# Recognition of a FUR family regulator by an antibody Fv

The surface covered by this antibody Fv was a largely helical patch on a bacterial FUR family transcriptional regulator. It offered an exposed tyrosine, a short nonpolar stretch of alanine, proline and leucine, two arginines and several polar groups.

Target sequence: MKRKNADGKTKLTKNQALVLKILTKASQPLGAYAILDKLRSHGFNAPLTVYRALEQLAGQGLVHKIESLNSWTTCCGDHHANSPVFEICNDCGNVTEQFDRELVKSLNSMSERSGFIPDRSIIEIHGRCDDCGTDAKWKVKI

Starting design: VH: QVQLVQSGAEVKKPGASVKVSCKASGYTFSAYAIHWVRQAPGQGLEWMGYIESQDDLIKYNEKFKGKATMTSDTSASTAYMELSSLRSDDTAVYYCARDSPYGFGFAYWGQGTTVTVSS VL: DIVMTQSPSTLSASVGDRVTITCKASQSIDDELAWYQQKPGKAPKLLISDASTLQSGVPSRFSGSGSGTEFTLTISSLQPDDFATYFCQQYYDDPWTFGQGTKLEIK

Backbone model:
């Protein structure tokens, strides 16, 4: 059980801070083994050490898991929404976090009508980002 | 369901090479590491290393550097381990394995590939 | 490397017996220990992770305990299917290492 400082924020352990720093610097989501590889010089020797840090960071809303990639990214905004939408480029691997209030309302309404009470939603959209979607091959198909 | 299926048994002479395959199904192959573990006859288990293709990562147990070469073919969802300059003490069963989703031990194993090195 | 030492190397027991297998680490590994069962000609099967967490589909007669340097696997009432070799494994630090094994034989 972690102690919180006076303003209610949990102080990060050294390992958690290192993992968060790696993810904050990354241009794309990283898997636990990629994080491990980058942090071996800091005494990380097993993927479990990374997974434990990631679990703590996710529980604090500082990182999100991209389920289809088994990878993690930092939160784009200062919110802890249960229904971020991730757009994943199949060509370059870039991930954009989106938030659409109307989409969230629709998902909640659908669940409530069926009597299901959601804890959170995972929405991952695979496609091509703008930079990769400008390929002449890609555009000609349209 | 996660499944790992390995190539068949091999009989080799000293000095030869062998390449063992491990075909994965039931999950996104590139997003998880494949580990290799050997078991010499009547012996315990030894971790040899892992390959994780999504991030182009390979890590060898120092004991097996220069002996083992790990590669993968993501389009075929297959990991490979090649053993070079075979000696009789390379005779063993070689397993591929994948850790559990949270790294708590090896939850998934191939059936094993017996490599026999005899003159 | 972290050395994992199992005892006993061989254990003879009868159906219905309670057996205990011990695994000792050369340094603290917290609770980062797995137990595997292996039958002749088969791959190891993960029974227990984190020293005490029973894997799905594993019978409740199996239990694990311990932390730090000493760990135990207990089978409360042996069944015919339980005669096998058992391995512990640490995943605290690489290289990951296994105990030498404990062969559980019918008496």
């Amino acid at each position: 059980m972690k102690r919180k400082n006076a303003d209610g924020k949990t102080k990060l352990t050294k390992n958690q801070a290192l993992v968060l720093k790696i993810l904050t610097k990354a241009s794309q989501p990283l898997g636990a083994y990629a994080i491990l590889d980058k942090l071996r010089s800091h005494g990380f020797n097993a993927p479990l050490t990374v997974y434990r840090a990631l679990e703590q960071l996710a529980g604090q809303g500082l990182v999100h898991k991209i389920e289809s990639l088994n990878s993690w990214t930092t939160c784009c905004g200062d919110h802890h929404a249960n229904s971020p939408v991730f757009e994943i480029c199949n060509d370059c691997g870039n991930v954009t976090e989106q938030f659409d209030r109307e989409l969230v309302k629709s998902l909640n309404s659908m669940s409530e009508r069926s009597g299901f009470i959601p804890d959170r939603s995972i929405i991952e959209i695979h496609g091509r980002c703008d930079d990769c979607g400008t390929d002449a091959k890609w555009k000609v198909k349209i | 369901q996660v499944q790992l299926v390995q190539s068949g048994a091999e009989v080799k002479k000293p000095g030869a090479s062998v390449k063992v395959s491990c075909k994965a199904s039931g999950y996104t192959f590139s997003a998880y590491a494949i580990h290799w573990v050997r078991q010499a006859p009547g012996q315990g288990l030894e971790w040899m290393g892992y390959i994780e293709s999504q991030d182009d990562l390979i890590k060898y147990n120092e004991k097996f550097k220069g002996k083992a070469t790990m590669t993968s073919d993501t389009s075929a969802s297959t990991a490979y381990m090649e053993l070079s300059s075979l000696r009789s003490d390379d005779t063993a069963v070689y397993y591929c394995a994948r850790d559990s989703p949270y790294g708590f031990g090896f939850a998934y194993w191939g059936q094993g590939t017996t490599v026999t090195v005899s003159s | 490397d972290i050395v994992m030492t199992q005892s006993p190397s061989t254990l003879s027991a009868s159906v219905g017996d309670r057996v205990t297998i011990t695994c000792k680490a050369s340094q603290s590994i917290d609770d980062e220990l797995a137990w595997y069962q292996q039958k002749p000609g088969k791959a190891p099967k993960l029974l227990i992770s984190d020293a005490s967490t029973l894997q799905s589909g594993v019978p409740s007669r199996f239990s694990g305990s311990g932390s730090g340097t000493e760990f135990t696997l207990t089978i409360s009432s042996l069944q015919p299917d339980d005669f096998a070799t058992y391995f512990c494994q640490q995943y605290y630090d690489d290289p990951w290492t296994f105990g030498q094994g404990t062969k559980l034989e019918i008496k």

All structures and binding effects described here were computed, and none was tested by experiment. Numbering runs sequentially along each chain, with binder residues marked VH or VL.

In the starting model, VH surrounded target Y33 and reached target L69, N70 and S71. VL covered target N45 through L48 and formed salt bridges with target R40 and R52.

## Trial 1: VH E52→L / VH Y102→H

With VH E52→L / VH Y102→H, predicted affinity increased greatly over the start. VH E52 had made no steady contact, whereas leucine lay against target Y33. VH Y102 had only grazed target L48 and Y51, whereas histidine hydrogen-bonded to target E55.

A nonpolar neighbour for the ring and a donor for the carboxylate could each have helped, although their shares were not separated. Elsewhere, VL E32 traded its salt bridge with target R52 for a hydrogen bond to the backbone of target T49. Both mutations were carried forward.

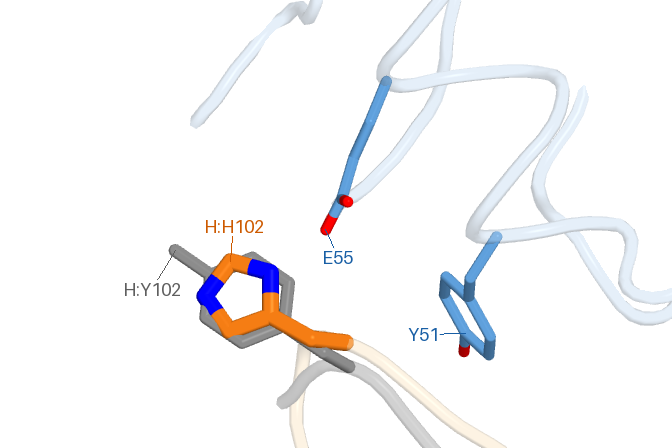
VH Y102→H beside target Y51 and E55, with the old side chain gray, the new one orange and target residues blue. Here and below, any dashes link polar atoms that lie close in one sampled model; some don't hold up in repeat predictions, and the text doesn't count them.

## Trial 2: VH A31→E / VL Y92→W

The variant VH A31→E / VL Y92→W severely underperformed the best design so far in silico. The backbone of VH A31 had hydrogen-bonded to target N70, and that of VL Y92 to target R40, while the tyrosine also touched target P47. The variant could not be placed reliably on the target, leaving the cause unresolved, and neither mutation was kept.

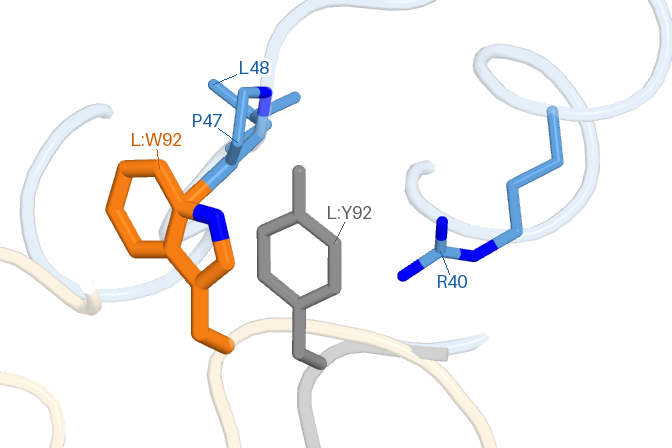
VL Y92→W with target R40, P47 and L48.

## Trial 3: VH L57→N / VH G103→M

Together, VH L57→N / VH G103→M were predicted to destabilize the complex strongly and were set aside. VH L57 had rested against target Y33, A34 and D37, and VH G103 had brushed target Y51. Asparagine may have removed useful nonpolar surface, or methionine may have crowded the loop, but no dependable bound structure emerged to support either idea.

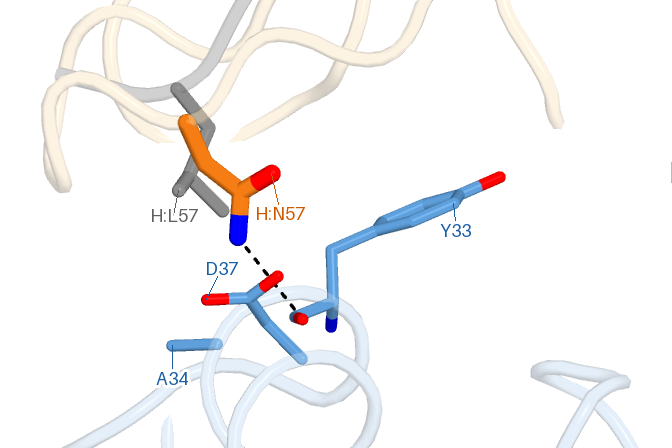
VH L57→N with target Y33, A34 and D37.

## Trial 4: VH A31→D / VH P101→S

Predicted affinity decreased sharply with VH A31→D / VH P101→S, and the pair was dropped. VH A31 had supplied the backbone hydrogen bond to target N70, while VH P101 scarcely reached target Y51. The new binding geometry was uncertain. As in trial 2, an acid at VH position 31 accompanied a large loss, which suggested a poor fit without isolating it.

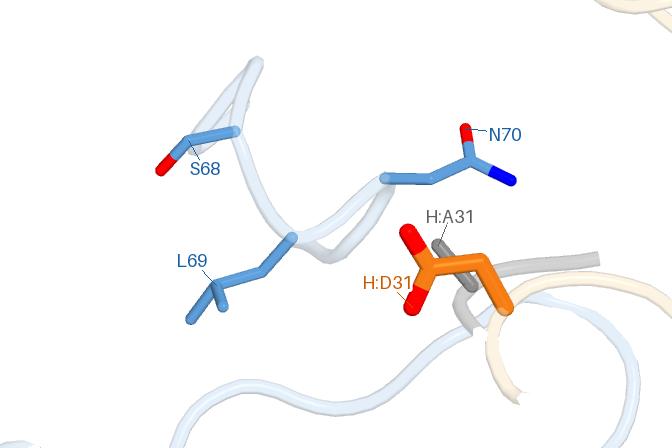
VH A31→D with target S68, L69 and N70.

## Trial 5: VL Y92→M

The single mutation VL Y92→M left predicted affinity about the same. Methionine gave up the contacts with target R40 and P47 and settled against target A46, while VL D50 gained contact with target L48. An aromatic ring thus appeared dispensable here, but the exchange offered no advantage and tyrosine stayed.

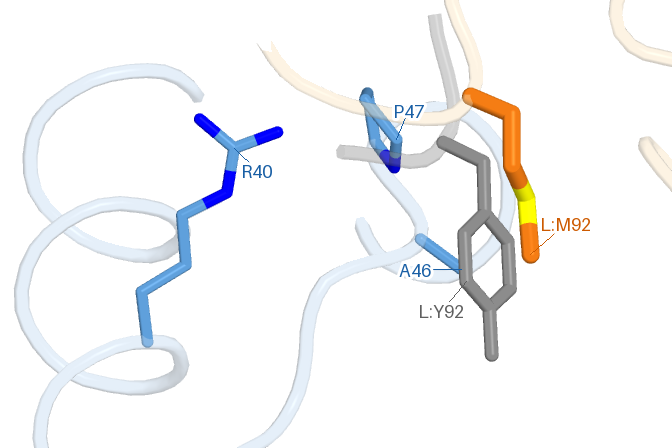
VL Y92→M with target R40, A46 and P47.

## Trial 6: VH G103→A / VL D94→K

The combination VH G103→A / VL D94→K was expected to reduce affinity and was not retained. Alanine, like glycine, only skimmed target Y51. Lysine, however, replaced a salt bridge to target R40 with a positive charge close to that arginine. Repulsion was the likeliest explanation, although an effect of alanine on loop shape could not be excluded.

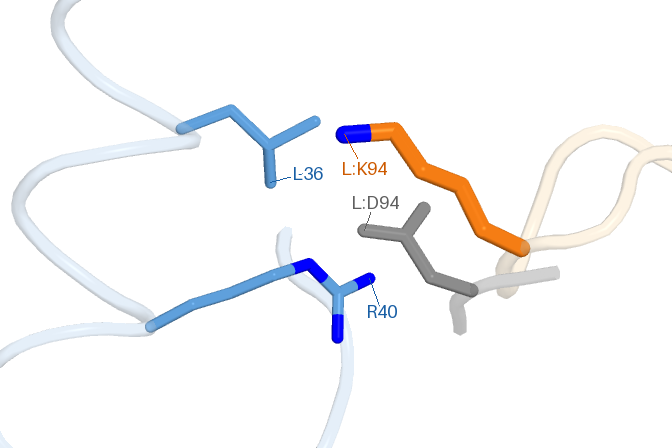
VL D94→K with target L36 and R40.

## Trial 7: VH D99→M / VL D31→H

In silico, VH D99→M / VL D31→H underperformed the best design so far. Methionine touched target P47 but could not replace the hydrogen bond from VH D99 to target Y33. Histidine lost the salt bridge between VL D31 and target R52 and found no steady partner. VL E32 paired with that arginine instead, apparently without making up for the losses. The variant was discarded.

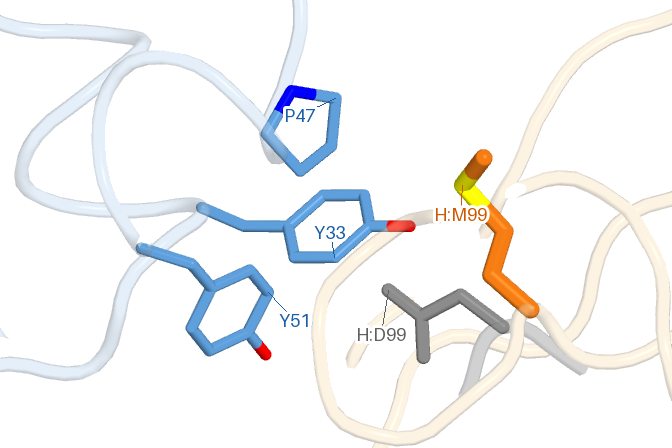
VH D99→M with target Y33, P47 and Y51.

## Trial 8: VH F104→Q / VL D94→E

The combination VH F104→Q / VL D94→E was predicted to stabilize the complex. VH F104 had contacted target Y33 and Y51, whereas glutamine lay against target L48. VL E94 preserved the salt bridge to target R40 and added a hydrogen bond between its backbone and that of target N45.

Glutamate's extra methylene may have let the loop shift while keeping the charges paired, although neither mutation was tried alone. VH Y50 also regained a hydrogen bond to target R40, and VL E32 its salt bridge to target R52. This became the best design so far.

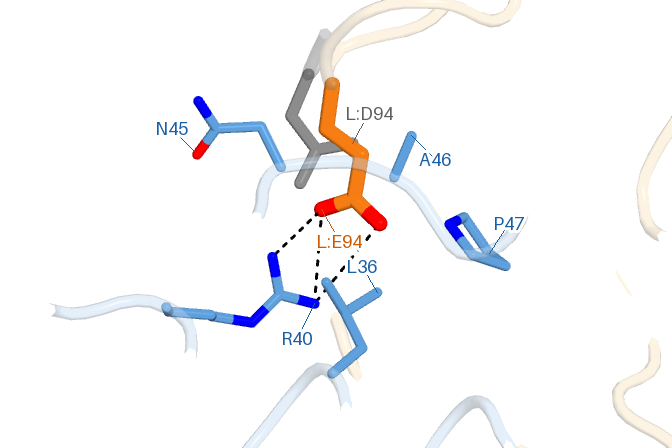
VL D94→E with target R40, N45 and A46, the old binder overlaid on the new pose.

## Trial 9: VH Y32→R / VL D93→G

With VH Y32→R / VL D93→G, predicted affinity decreased. Arginine kept the tyrosine's contact with target N70 but brought positive charge near target K65. Glycine reduced the packing of VL D93 against target N45 to a glancing touch. Either repulsion or lost contact could have been responsible, and neither mutation was kept.

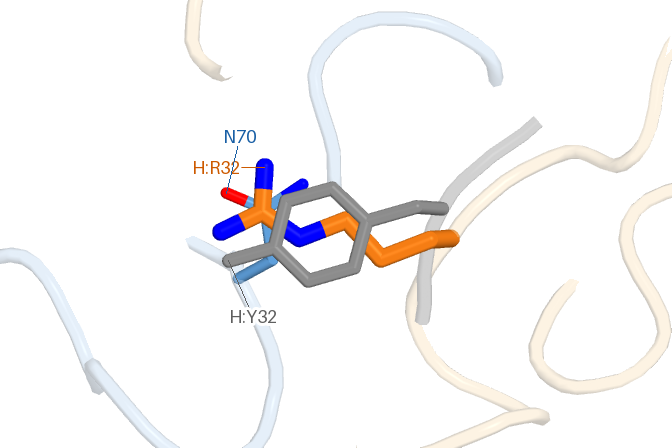
VH Y32→R with target N70.

## Trial 10: VH P101→A / VL Y91→I

The pair VH P101→A / VL Y91→I was expected neither to help nor to hurt. Alanine remained as marginal to target Y51 as proline had been. Isoleucine lost the tyrosine's contact with target L48 and only grazed target A46. Unless opposing effects cancelled, neither original side chain was essential. The best design so far stood.

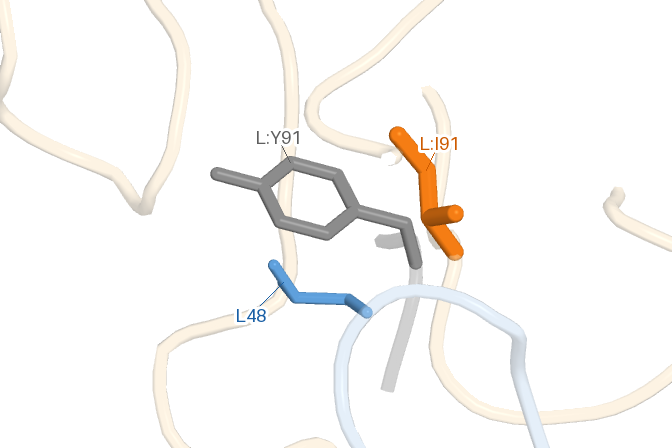
VL Y91→I with target L48.

## Trial 11: VH Q54→M / VH D99→I

Introducing VH Q54→M / VH D99→I was expected to reduce affinity greatly. VH Q54 had hydrogen-bonded to target S71 and the backbone of target L69, and VH D99 to target Y33. Methionine still touched target L69, and isoleucine met target Y33 and Y51, but those hydrogen bonds were gone. Nonpolar contact seemed a poor substitute at one or both sites, and the pair was dropped.

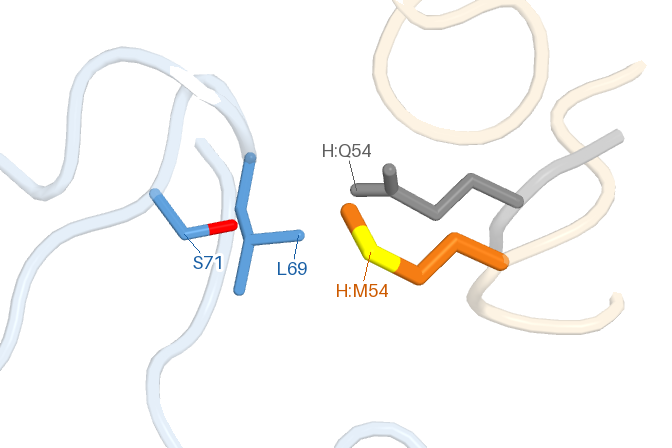
VH Q54→M with target L69 and S71.

## Trial 12: VH H35→R / VL Y92→G

The variant VH H35→R / VL Y92→G underperformed by a wide margin in silico and was set aside. Arginine, like histidine, lay against target Y33 and hydrogen-bonded to it. Glycine only brushed target N45 and A46, as VL Y92 did by this stage. The contacts did not explain the loss; a confined positive charge or a looser loop were possible causes.

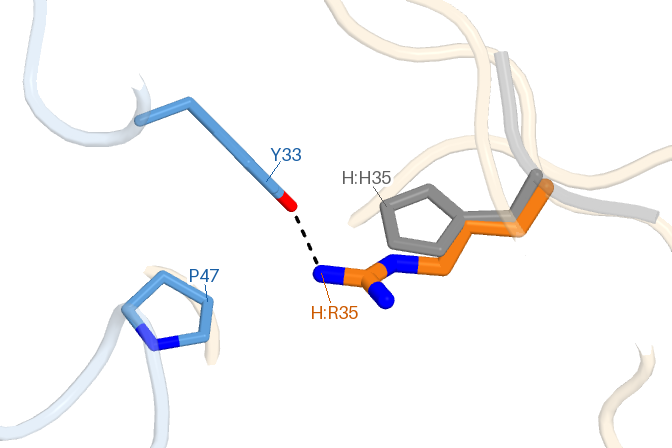
VH H35→R with target Y33 and P47.

## Trial 13: VH D99→E / VH G103→K

Together, VH D99→E / VH G103→K were predicted to destabilize the complex and were not retained. Glutamate kept the hydrogen bond to target Y33, while lysine made no steady contact where glycine had skimmed target L48 and Y51. These small differences explained little, though the larger side chains may have strained the loop they shared.

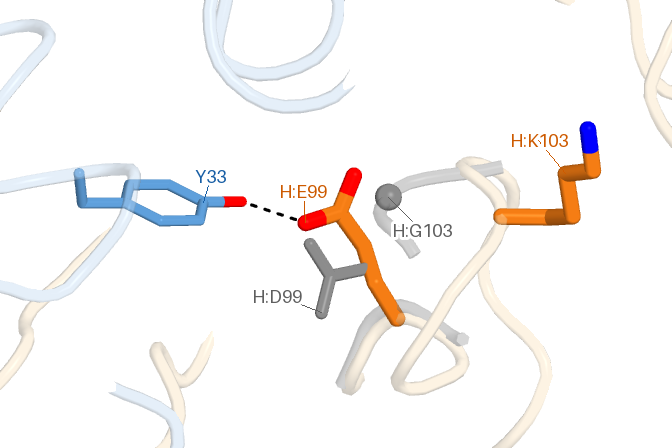
VH D99→E / VH G103→K with target Y33, the old binder overlaid on the new pose.

## Trial 14: VL E32→Y

The single mutation VL E32→Y was expected to enhance affinity and was kept. Glutamate had touched target L48 and formed a salt bridge with target R52. Tyrosine spread across target A46 and L48 and hydrogen-bonded to target T49, so a ring with a hydroxyl appeared to suit this mixed surface.

Giving up the salt bridge may have cost little because VL D31 and VL D50 paired with target R52 in the new model. The gain also came despite loss of the backbone hydrogen bond between VL E94 and target N45.

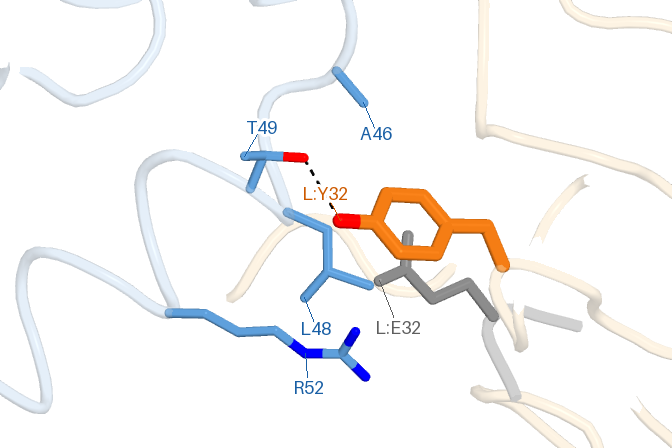
VL E32→Y with target A46, L48, T49 and R52.

## The final design and the target's preferences

The best design overall came from trial 14 and carried VH E52→L / VH Y102→H / VH F104→Q / VL E32→Y / VL D94→E. It far outperformed the start in silico, and its interface was modelled with confidence.

Final design: VH: QVQLVQSGAEVKKPGASVKVSCKASGYTFSAYAIHWVRQAPGQGLEWMGYILSQDDLIKYNEKFKGKATMTSDTSASTAYMELSSLRSDDTAVYYCARDSPHGQGFAYWGQGTTVTVSS VL: DIVMTQSPSTLSASVGDRVTITCKASQSIDDYLAWYQQKPGKAPKLLISDASTLQSGVPSRFSGSGSGTEFTLTISSLQPDDFATYFCQQYYDEPWTFGQGTKLEIK

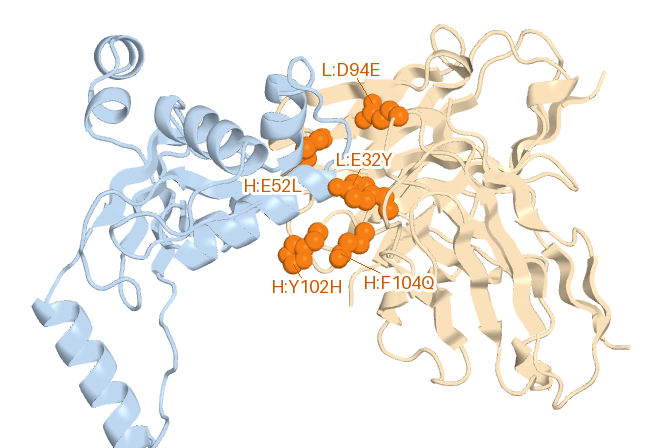
The whole final complex, with the target pale blue, the binder pale orange and side chains that differ from the start as orange spheres.

The predictions favored enclosing target Y33 with nonpolar side chains at VH A33, L52 and L57 and the ring of VH Y50, while VH H35 and D99 supplied hydrogen bonds. They also favored polar partners nearby: VH Q54 for target L69 and S71, and VH H102 for target E55. Around target L48 they preferred VL Y32, accompanied by VH Q104. Acids faced the arginines, with VL E94 at target R40 and VL D31 and D50 at target R52.

The predictions disfavored positive charge at VL 94, VH 32 or VH 35, acids at VH 31, replacement of VH D99, and enlargement of VH G103. Each of these cautions rested on paired mutations, so none was established alone. Overall, the models favored a binder that covered the target's nonpolar surface, satisfied the neighbouring hydrogen-bonding groups and left each arginine an acidic partner.